The target was the ubiquitin-like modifier HUB1: MQLWIYKAAMIEIVCNDRLGKKVRVKCNPDDTIRDLKLLIAAQTGTKPEKIVLKKWYTVYKDHITLDDYEIHDGMNLEMYYQ

The starting antibody Fv, numbered sequentially along each chain, was: VH: QVQLVQSGAEVKKPGSSVKVSCKASGGSISVHPVSWVRQAPGQGLEWMGWILPDDDKTNYAQKFQGRVIITADESSNTAYMELNSLKSEDTAVYYCAKLSTIPVRYGGEDYYTQGFIWGQGTMVTVSS VL: DIVLTQTPLSLPVSLGDQASISCRSSQSLDDSDDGNHLHWYLQKPGQSPKLLIYKASNRLSGVPDRFSGSGSGTDFTLKISRVEAEDLGVYFCSQTNEDPRLTFGAGTKLELK

This is the structural model for those sequences.
Amino acid sequence: MQLWIYKAAMIEIVCNDRLGKKVRVKCNPDDTIRDLKLLIAAQTGTKPEKIVLKKWYTVYKDHITLDDYEIHDGMNLEMYYQ
Amino acid sequence: QVQLVQSGAEVKKPGSSVKVSCKASGGSISVHPVSWVRQAPGQGLEWMGWILPDDDKTNYAQKFQGRVIITADESSNTAYMELNSLKSEDTAVYYCAKLSTIPVRYGGEDYYTQGFIWGQGTMVTVSS
Amino acid sequence: DIVLTQTPLSLPVSLGDQASISCRSSQSLDDSDDGNHLHWYLQKPGQSPKLLIYKASNRLSGVPDRFSGSGSGTDFTLKISRVEAEDLGVYFCSQTNEDPRLTFGAGTKLELK
């Protein structure tokens, strides 16, 4: 079988702010949370260091990958600005 | 899907210690809480403590404070629970349970939530 | 600490019966932003607990629709519309409100009469 070097397919993450606005971001599962924040910042014009991402009682840390946090395609994350 | 595999059954003498391992696959041991829960024969579930390895945080139930040590090794993706000064009443099945992302069905649609995935359990018998 | 009180502790049934199990919490489990942090598990003999219902009323994928959860705040109910042999075992409620600590009700043993 001939395979390209094959990374996991891109996923789409939905980040919801407290006002109900949704930011949809295409990213790679091996991206870090910082990478995701950079993509959000590019779409919204905000500063990435101002973005806090959460799900339930997990506050996502910048250096950890989406895969390690088990963030999957189509998942909704909570987004806050500080 | 995340799976947790625990070390095998142990027979221990009173006064000794036991260290049970819990190896994760399909997800990181370090980034979500891992709890340890035991069940004595014919009894309910008793929470012992949790660890969040990425924060170097542990929290122990008061009953076990001073006797239990919960640790994790990120390189092997394994959590550990050590119970010291064993007594016959410590005879139980010991479970690890890791907070994980699980698929659920709501209103006819699939989405994700957080919930605990459990290891298979480790029987620890304390007898002379 | 949050205390969960289950009733009854033993529930003898015949196959095909309806079953109802109550769980009461010493503190509200309602997180106004995130729903009720009360979960239901089934433990069959010799097995680890398996999650059935999360956040009071949401069935995990693959859980039969004869299982339904309801309630809010401090009072929660698990119902089984028609008990089957595979449903026998011990049912636990558990909470995860504000803290990843797992606390459990004492369990309800669903068993044949």

All structures were computed, and each change in binding reflects a prediction for that variant's interface, not a measurement.

## Variant 1

The VH p.Asp54Gln variant was predicted to bind HUB1 about as well as the starting design, which remained the lead. VH Asp54 had formed a salt bridge with HUB1 Lys61. The neutral glutamine instead lay against HUB1 Lys61 and Tyr69 and hydrogen-bonded to Tyr69 and the Val59 backbone, perhaps compensating for the lost charge.

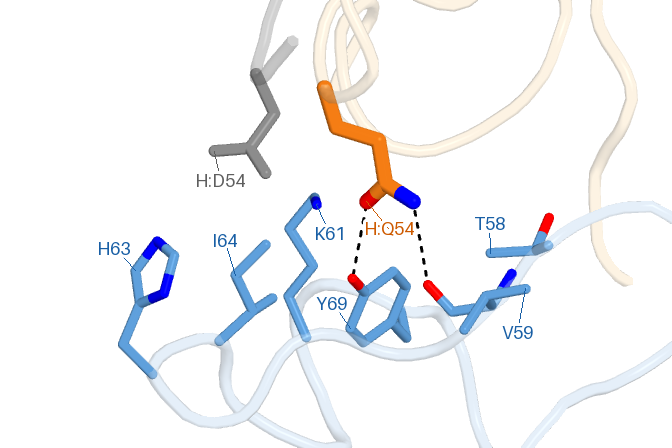
VH p.Asp54Gln, with the old side chain gray, the new one orange, and HUB1 residues including Val59, Lys61 and Tyr69 blue. In every panel, a dashed line is a polar contact in that particular model; the discussion ignores those that don't recur across predictions.

## Variant 2

VH p.Pro33Ile + VL p.Asn97Asp was compared with the starting design, and its predicted binding was better. VH Pro33 had made no stable contact, whereas isoleucine reached HUB1 Tyr57, whose ring suits a hydrophobic partner. VL position 97 made no stable contact before or after. Isoleucine was thus the likelier contributor, but both mutations were carried forward.

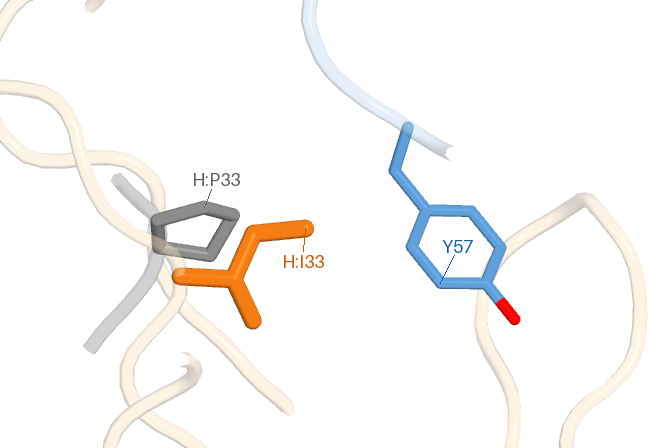
VH p.Pro33Ile beside HUB1 Tyr57.

## Variant 3

With VH p.His32Leu, the binder was predicted to hold HUB1 more firmly, and it became the current lead. Leucine gave up histidine's hydrogen bond to the HUB1 Asp68 backbone, kept the packing against Tyr69 and Glu70, and added Thr58. Nonpolar fit apparently mattered more here than that bond.

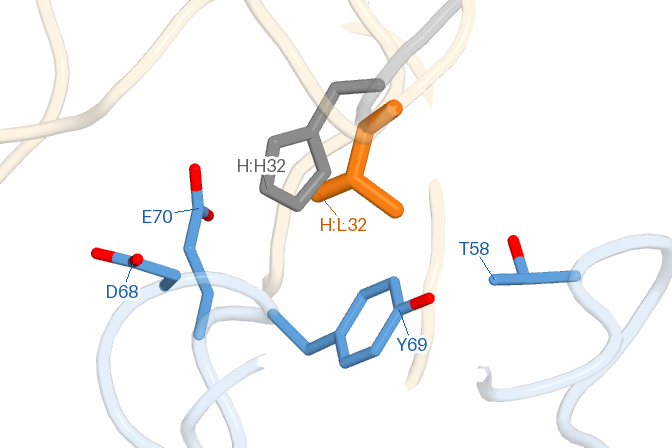
VH p.His32Leu among HUB1 Thr58, Asp68, Tyr69 and Glu70.

## Variant 4

VH p.Asp55Leu + VH p.Gln114Gly + VL p.Asp34Pro was expected to bind far less avidly than the current lead. VH Asp55 had paired with HUB1 Lys61, VH Gln114 had hydrogen-bonded to HUB1 Thr58, and VL Asp34 had touched HUB1 Trp56. No reliable binding mode emerged, and no single mutation could be blamed.

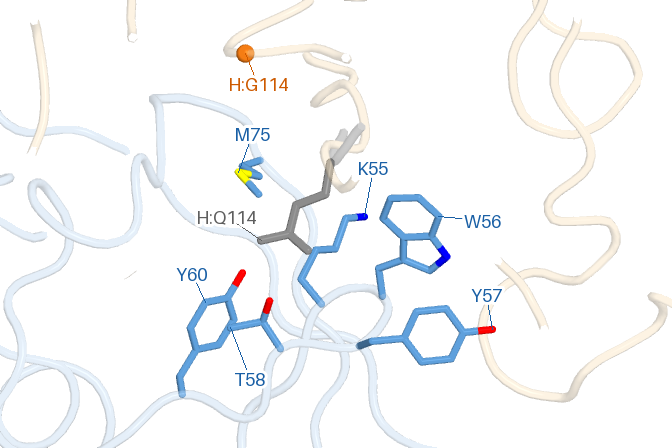
VH p.Gln114Gly, overlaid on the lead's pose, near HUB1 Lys55, Trp56 and Thr58.

## Variant 5

Against the current lead, the predicted binding of VH p.Thr101Leu + VL p.Asp97Asn was far worse. VH Thr101 had made two hydrogen bonds with HUB1 Glu70 and rested against His72, while VL Asp97 had by now gained a backbone hydrogen bond to HUB1 Tyr57. The variant could not be placed confidently. Since VL Asn97 merely restored the starting residue, suspicion fell on losing threonine.

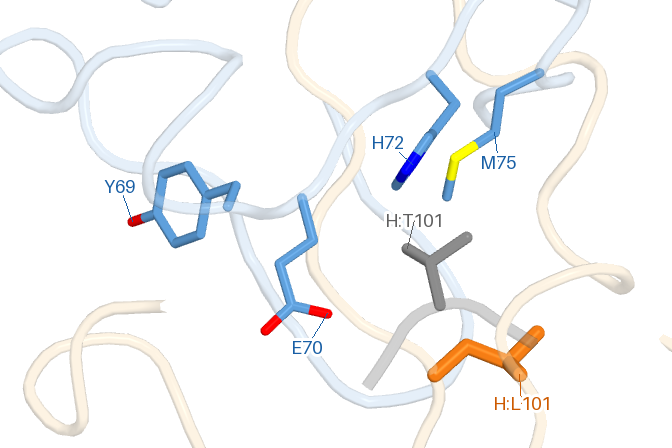
VH p.Thr101Leu, overlaid on the lead's pose, near HUB1 Glu70 and His72.

## Variant 6

With VH p.Tyr111Gln + VH p.Thr113Glu + VL p.His37Asp, the modelled binder held HUB1 more firmly, and all three mutations entered the current lead. VH Thr113 had only grazed HUB1 Lys55, but the longer, negative glutamate formed a salt bridge with it. VL Asp37 kept histidine's packing and hydrogen bonding with HUB1 Trp56 and added a bond to Tyr57. VH Gln111 just brushed HUB1 Asn76. The charge pair plausibly helped, though it was never tested alone.

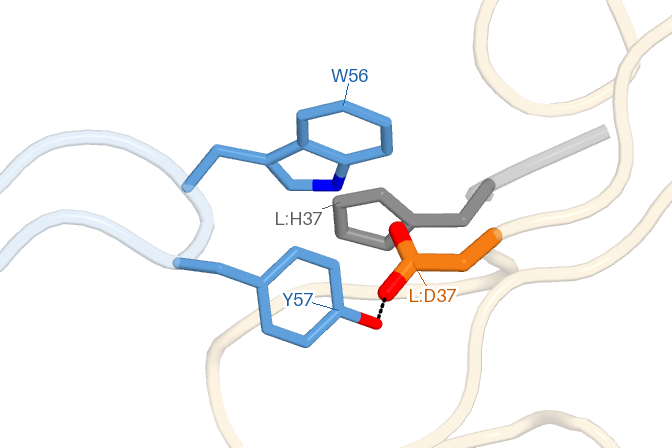
VL p.His37Asp beside HUB1 Trp56 and Tyr57.

## Variant 7

The VH p.Ser100Val variant was predicted to bind much less avidly than the current lead. Serine had hydrogen-bonded to HUB1 Glu70, which valine hardly touched, and VL Asp37 lost its bond to HUB1 Trp56. The target's glutamate probably favored a small hydroxyl partner over a branched hydrocarbon.

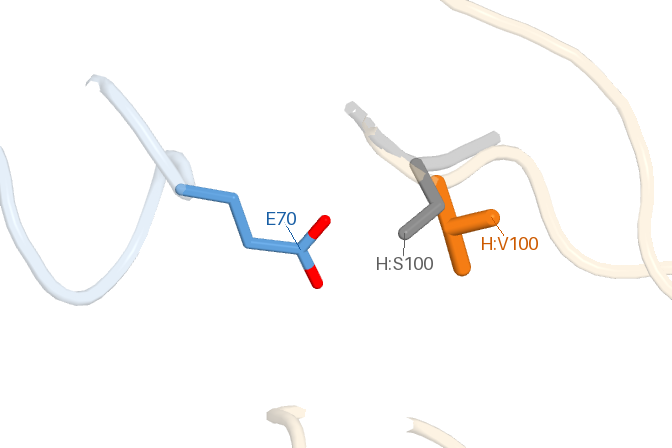
VH p.Ser100Val beside HUB1 Glu70.

## Variant 8

VH p.Leu32Phe + VH p.Thr101Ile + VH p.Glu113Gly was weighed against the current lead, and its computed binding was far worse. The mutations enlarged the side chain facing HUB1 Thr58 and Tyr69, removed a hydroxyl bonded to HUB1 Glu70, and deleted the charge paired with HUB1 Lys55. No dependable complex resulted, and any of these changes could have contributed.

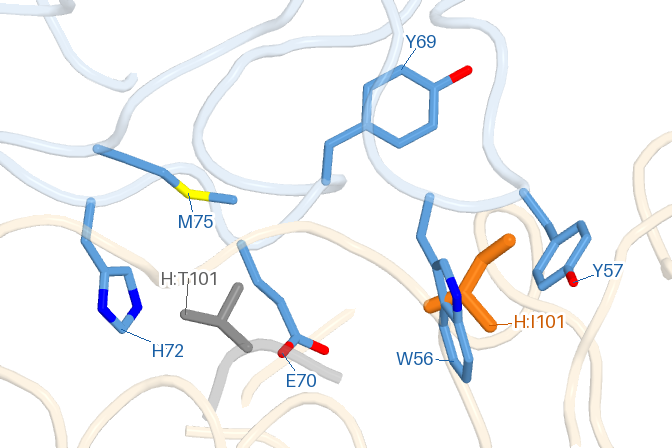
VH p.Thr101Ile, overlaid on the lead's pose, near HUB1 Glu70, His72 and Met75.

## Variant 9

With VH p.Leu32Val + VH p.Leu99Ile + VH p.Tyr112His, the predicted hold on HUB1 was much weaker. The shorter VH Val32 lost HUB1 Tyr69 and Glu70 and scarcely reached Thr58. VH His112 kept HUB1 His72 but lost Met75, while VH Ile99 kept HUB1 Trp56 and added Tyr57. Poorer packing by the two smaller side chains may have outweighed that addition.

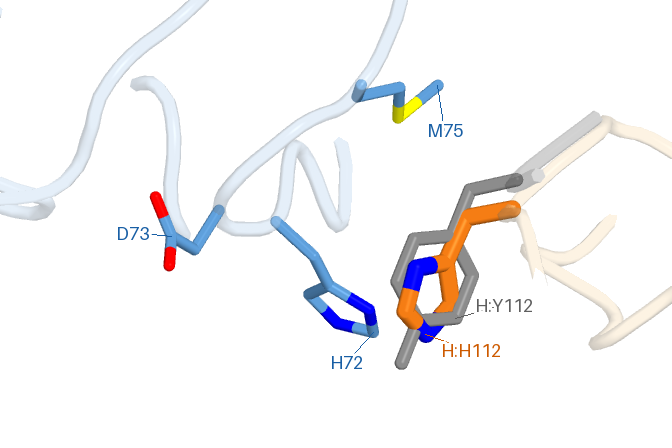
VH p.Tyr112His beside HUB1 His72, Asp73 and Met75.

## Variant 10

The VH p.Tyr112Leu variant was expected to bind far less avidly than the current lead. Tyrosine had lain against HUB1 His72 and Met75, whereas leucine yielded no trustworthy pose. Hydrophobicity alone seemed insufficient to replace the broad, flat phenol.

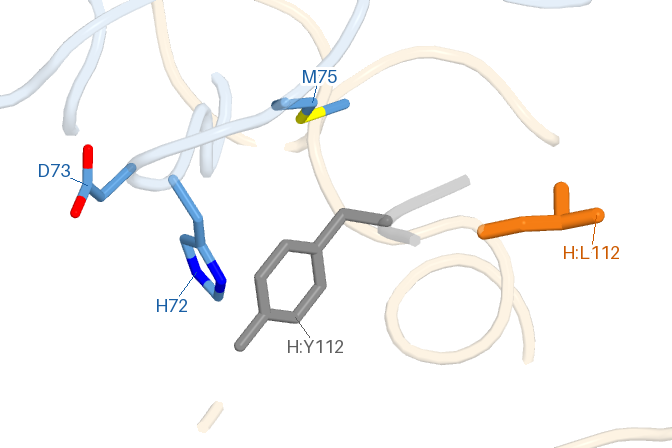
VH p.Tyr112Leu, overlaid on the lead's pose, near HUB1 His72 and Met75.

## Variant 11

Compared with the current lead, VH p.Thr101Asn had far worse predicted binding. Asparagine preserved both hydrogen bonds with HUB1 Glu70, but its packing moved from His72 to Glu70 and Met75. Hydrogen bonding therefore did not explain the drop; threonine's compact shape against HUB1 His72 may have mattered.

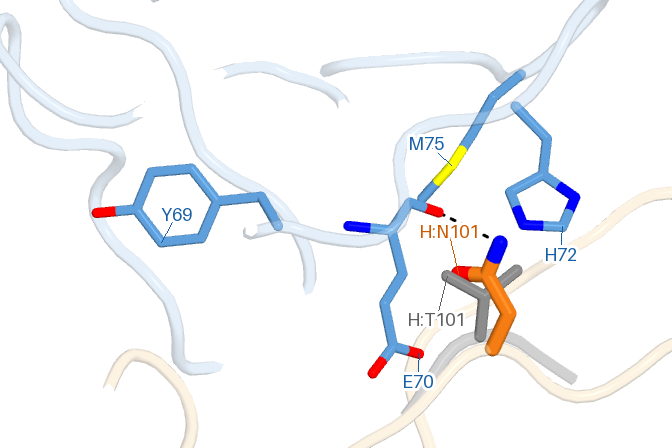
VH p.Thr101Asn among HUB1 Glu70, His72 and Met75.

## Variant 12

With VH p.Val31Phe, the modelled binder held HUB1 far less firmly. Phenylalanine touched HUB1 Ile64, Asp68 and Tyr69, just as valine had, but the binder shifted. HUB1 Trp56 lost its packing with VH Gln114 and VH Phe116 and its hydrogen bond with VL Asp37. The bulky ring probably fitted only by displacing other parts of the interface.

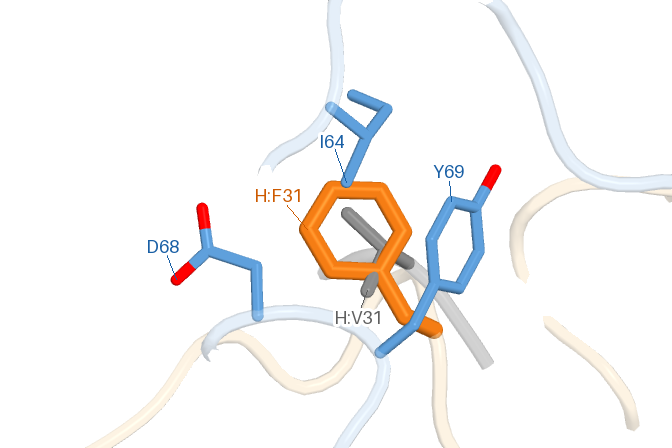
VH p.Val31Phe beside HUB1 Ile64, Asp68 and Tyr69.

## Variant 13

VH p.Thr101Tyr + VL p.Asp33Glu + VL p.Asp97Ser was predicted to bind much less avidly than the current lead. VH Tyr101 gained a hydrogen bond to HUB1 Tyr60 but lost the one to the Glu70 backbone, along with the His72 contact. VL Glu33 lost a glancing contact with HUB1 Tyr80, and VL Ser97 kept the backbone bond to HUB1 Tyr57. Replacing threonine was again the likeliest cause, though not isolated here.

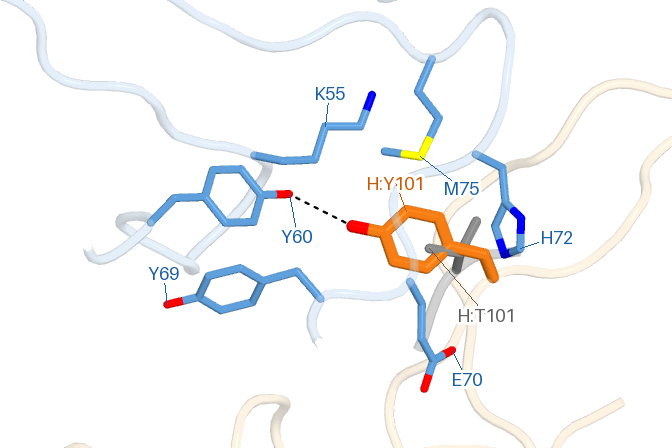
VH p.Thr101Tyr among HUB1 Tyr60, Glu70, His72 and Met75.

## Variant 14

VH p.Tyr112Gln was assessed against the current lead, and its computed binding was far worse. With a flexible amide replacing the ring that had covered HUB1 His72 and Met75, no convincing complex formed. Together with the leucine and histidine variants, this suggested a need for a large aromatic side chain.

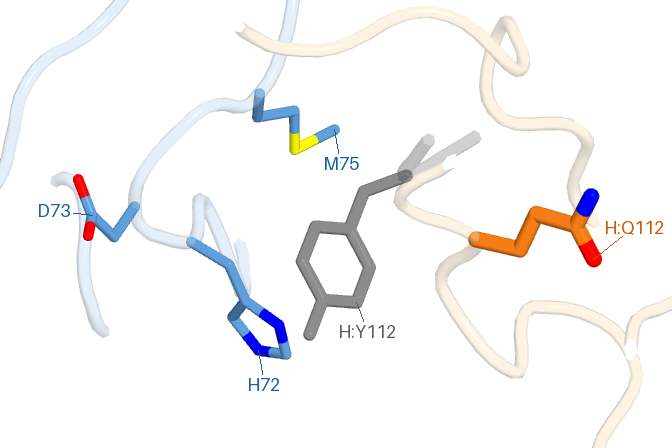
VH p.Tyr112Gln, overlaid on the lead's pose, near HUB1 His72 and Met75.

## Variant 15

With VH p.Asp54Leu + VL p.Asp34Gly, the binder was expected to hold HUB1 far less firmly. VH Asp54 had paired with HUB1 Lys61, while VL Asp34 had sat near the similarly charged HUB1 Glu78. The new pose was too uncertain to interpret. Leucine could supply neither aspartate's salt bridge nor glutamine's hydrogen bonds, a possible reason for the decline.

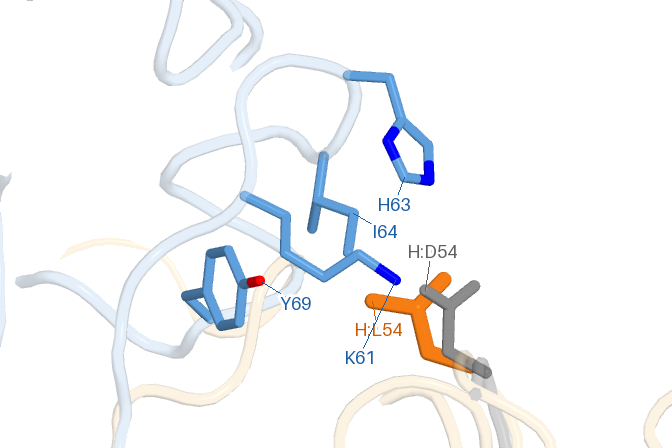
VH p.Asp54Leu, overlaid on the lead's pose, near HUB1 Lys61 and Tyr69.

## Variant 16

VL p.Asp30Leu + VL p.Asp34Gly was predicted to bind about as well as the current lead and was not kept. VL position 30 made no stable contact either way. Glycine removed the negative charge near HUB1 Glu78, but VL Asp37 lost its hydrogen bonds to HUB1 Trp56 and Tyr57, possibly cancelling any benefit. Tolerance of glycine here further implicated VH Leu54 in variant 15.

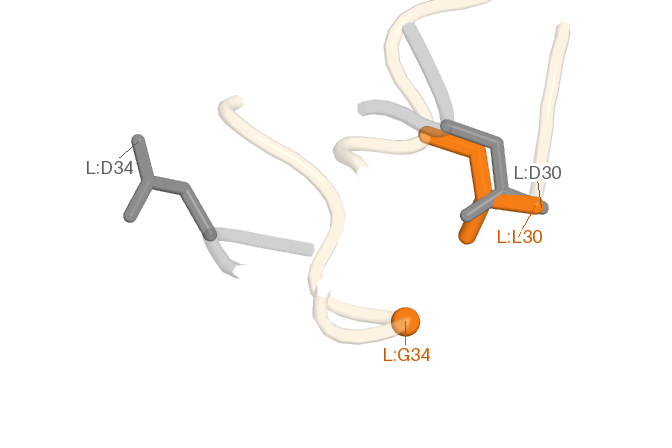
VL p.Asp30Leu + VL p.Asp34Gly, with the earlier binder overlaid on the new pose and no HUB1 residue close enough to draw.

## The final design

Variant 6 was the best overall, with far better predicted binding than the start. It carried VH p.His32Leu + VH p.Pro33Ile + VH p.Tyr111Gln + VH p.Thr113Glu + VL p.His37Asp + VL p.Asn97Asp, and its interface was modelled with confidence.

Its sequence was: VH: QVQLVQSGAEVKKPGSSVKVSCKASGGSISVLIVSWVRQAPGQGLEWMGWILPDDDKTNYAQKFQGRVIITADESSNTAYMELNSLKSEDTAVYYCAKLSTIPVRYGGEDQYEQGFIWGQGTMVTVSS VL: DIVLTQTPLSLPVSLGDQASISCRSSQSLDDSDDGNDLHWYLQKPGQSPKLLIYKASNRLSGVPDRFSGSGSGTDFTLKISRVEAEDLGVYFCSQTDEDPRLTFGAGTKLELK

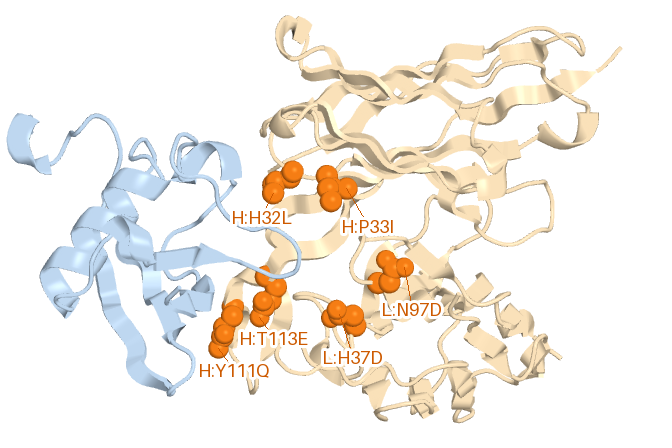
The final complex, with HUB1 pale blue, the binder pale orange, and side chains differing from the start as orange spheres.

The predictions favored small hydroxyl side chains, VH Ser100 and Thr101, at HUB1 Glu70, and the large aromatic VH Tyr112 over HUB1 His72 and Met75. Around HUB1 Tyr69, they preferred modest aliphatic residues, VH Val31 and Leu32.

Less directly, they supported complementary charges: VH Asp54 and Asp55 at HUB1 Lys61, VH Glu113 at HUB1 Lys55, and the untested VH Lys98 at HUB1 Glu70. Glutamine also served at VH position 54. HUB1 Trp56 and Tyr57 were met by both nonpolar packing, including VH Ile33, Leu99 and Phe116, and hydrogen bonds from VL Asp37, Thr96 and Asp97.

The predictions argued against a bulky ring at VH position 31, nonpolar replacements at VH 100 and probably VH 54, larger residues at VH 101, and smaller ones at VH 112.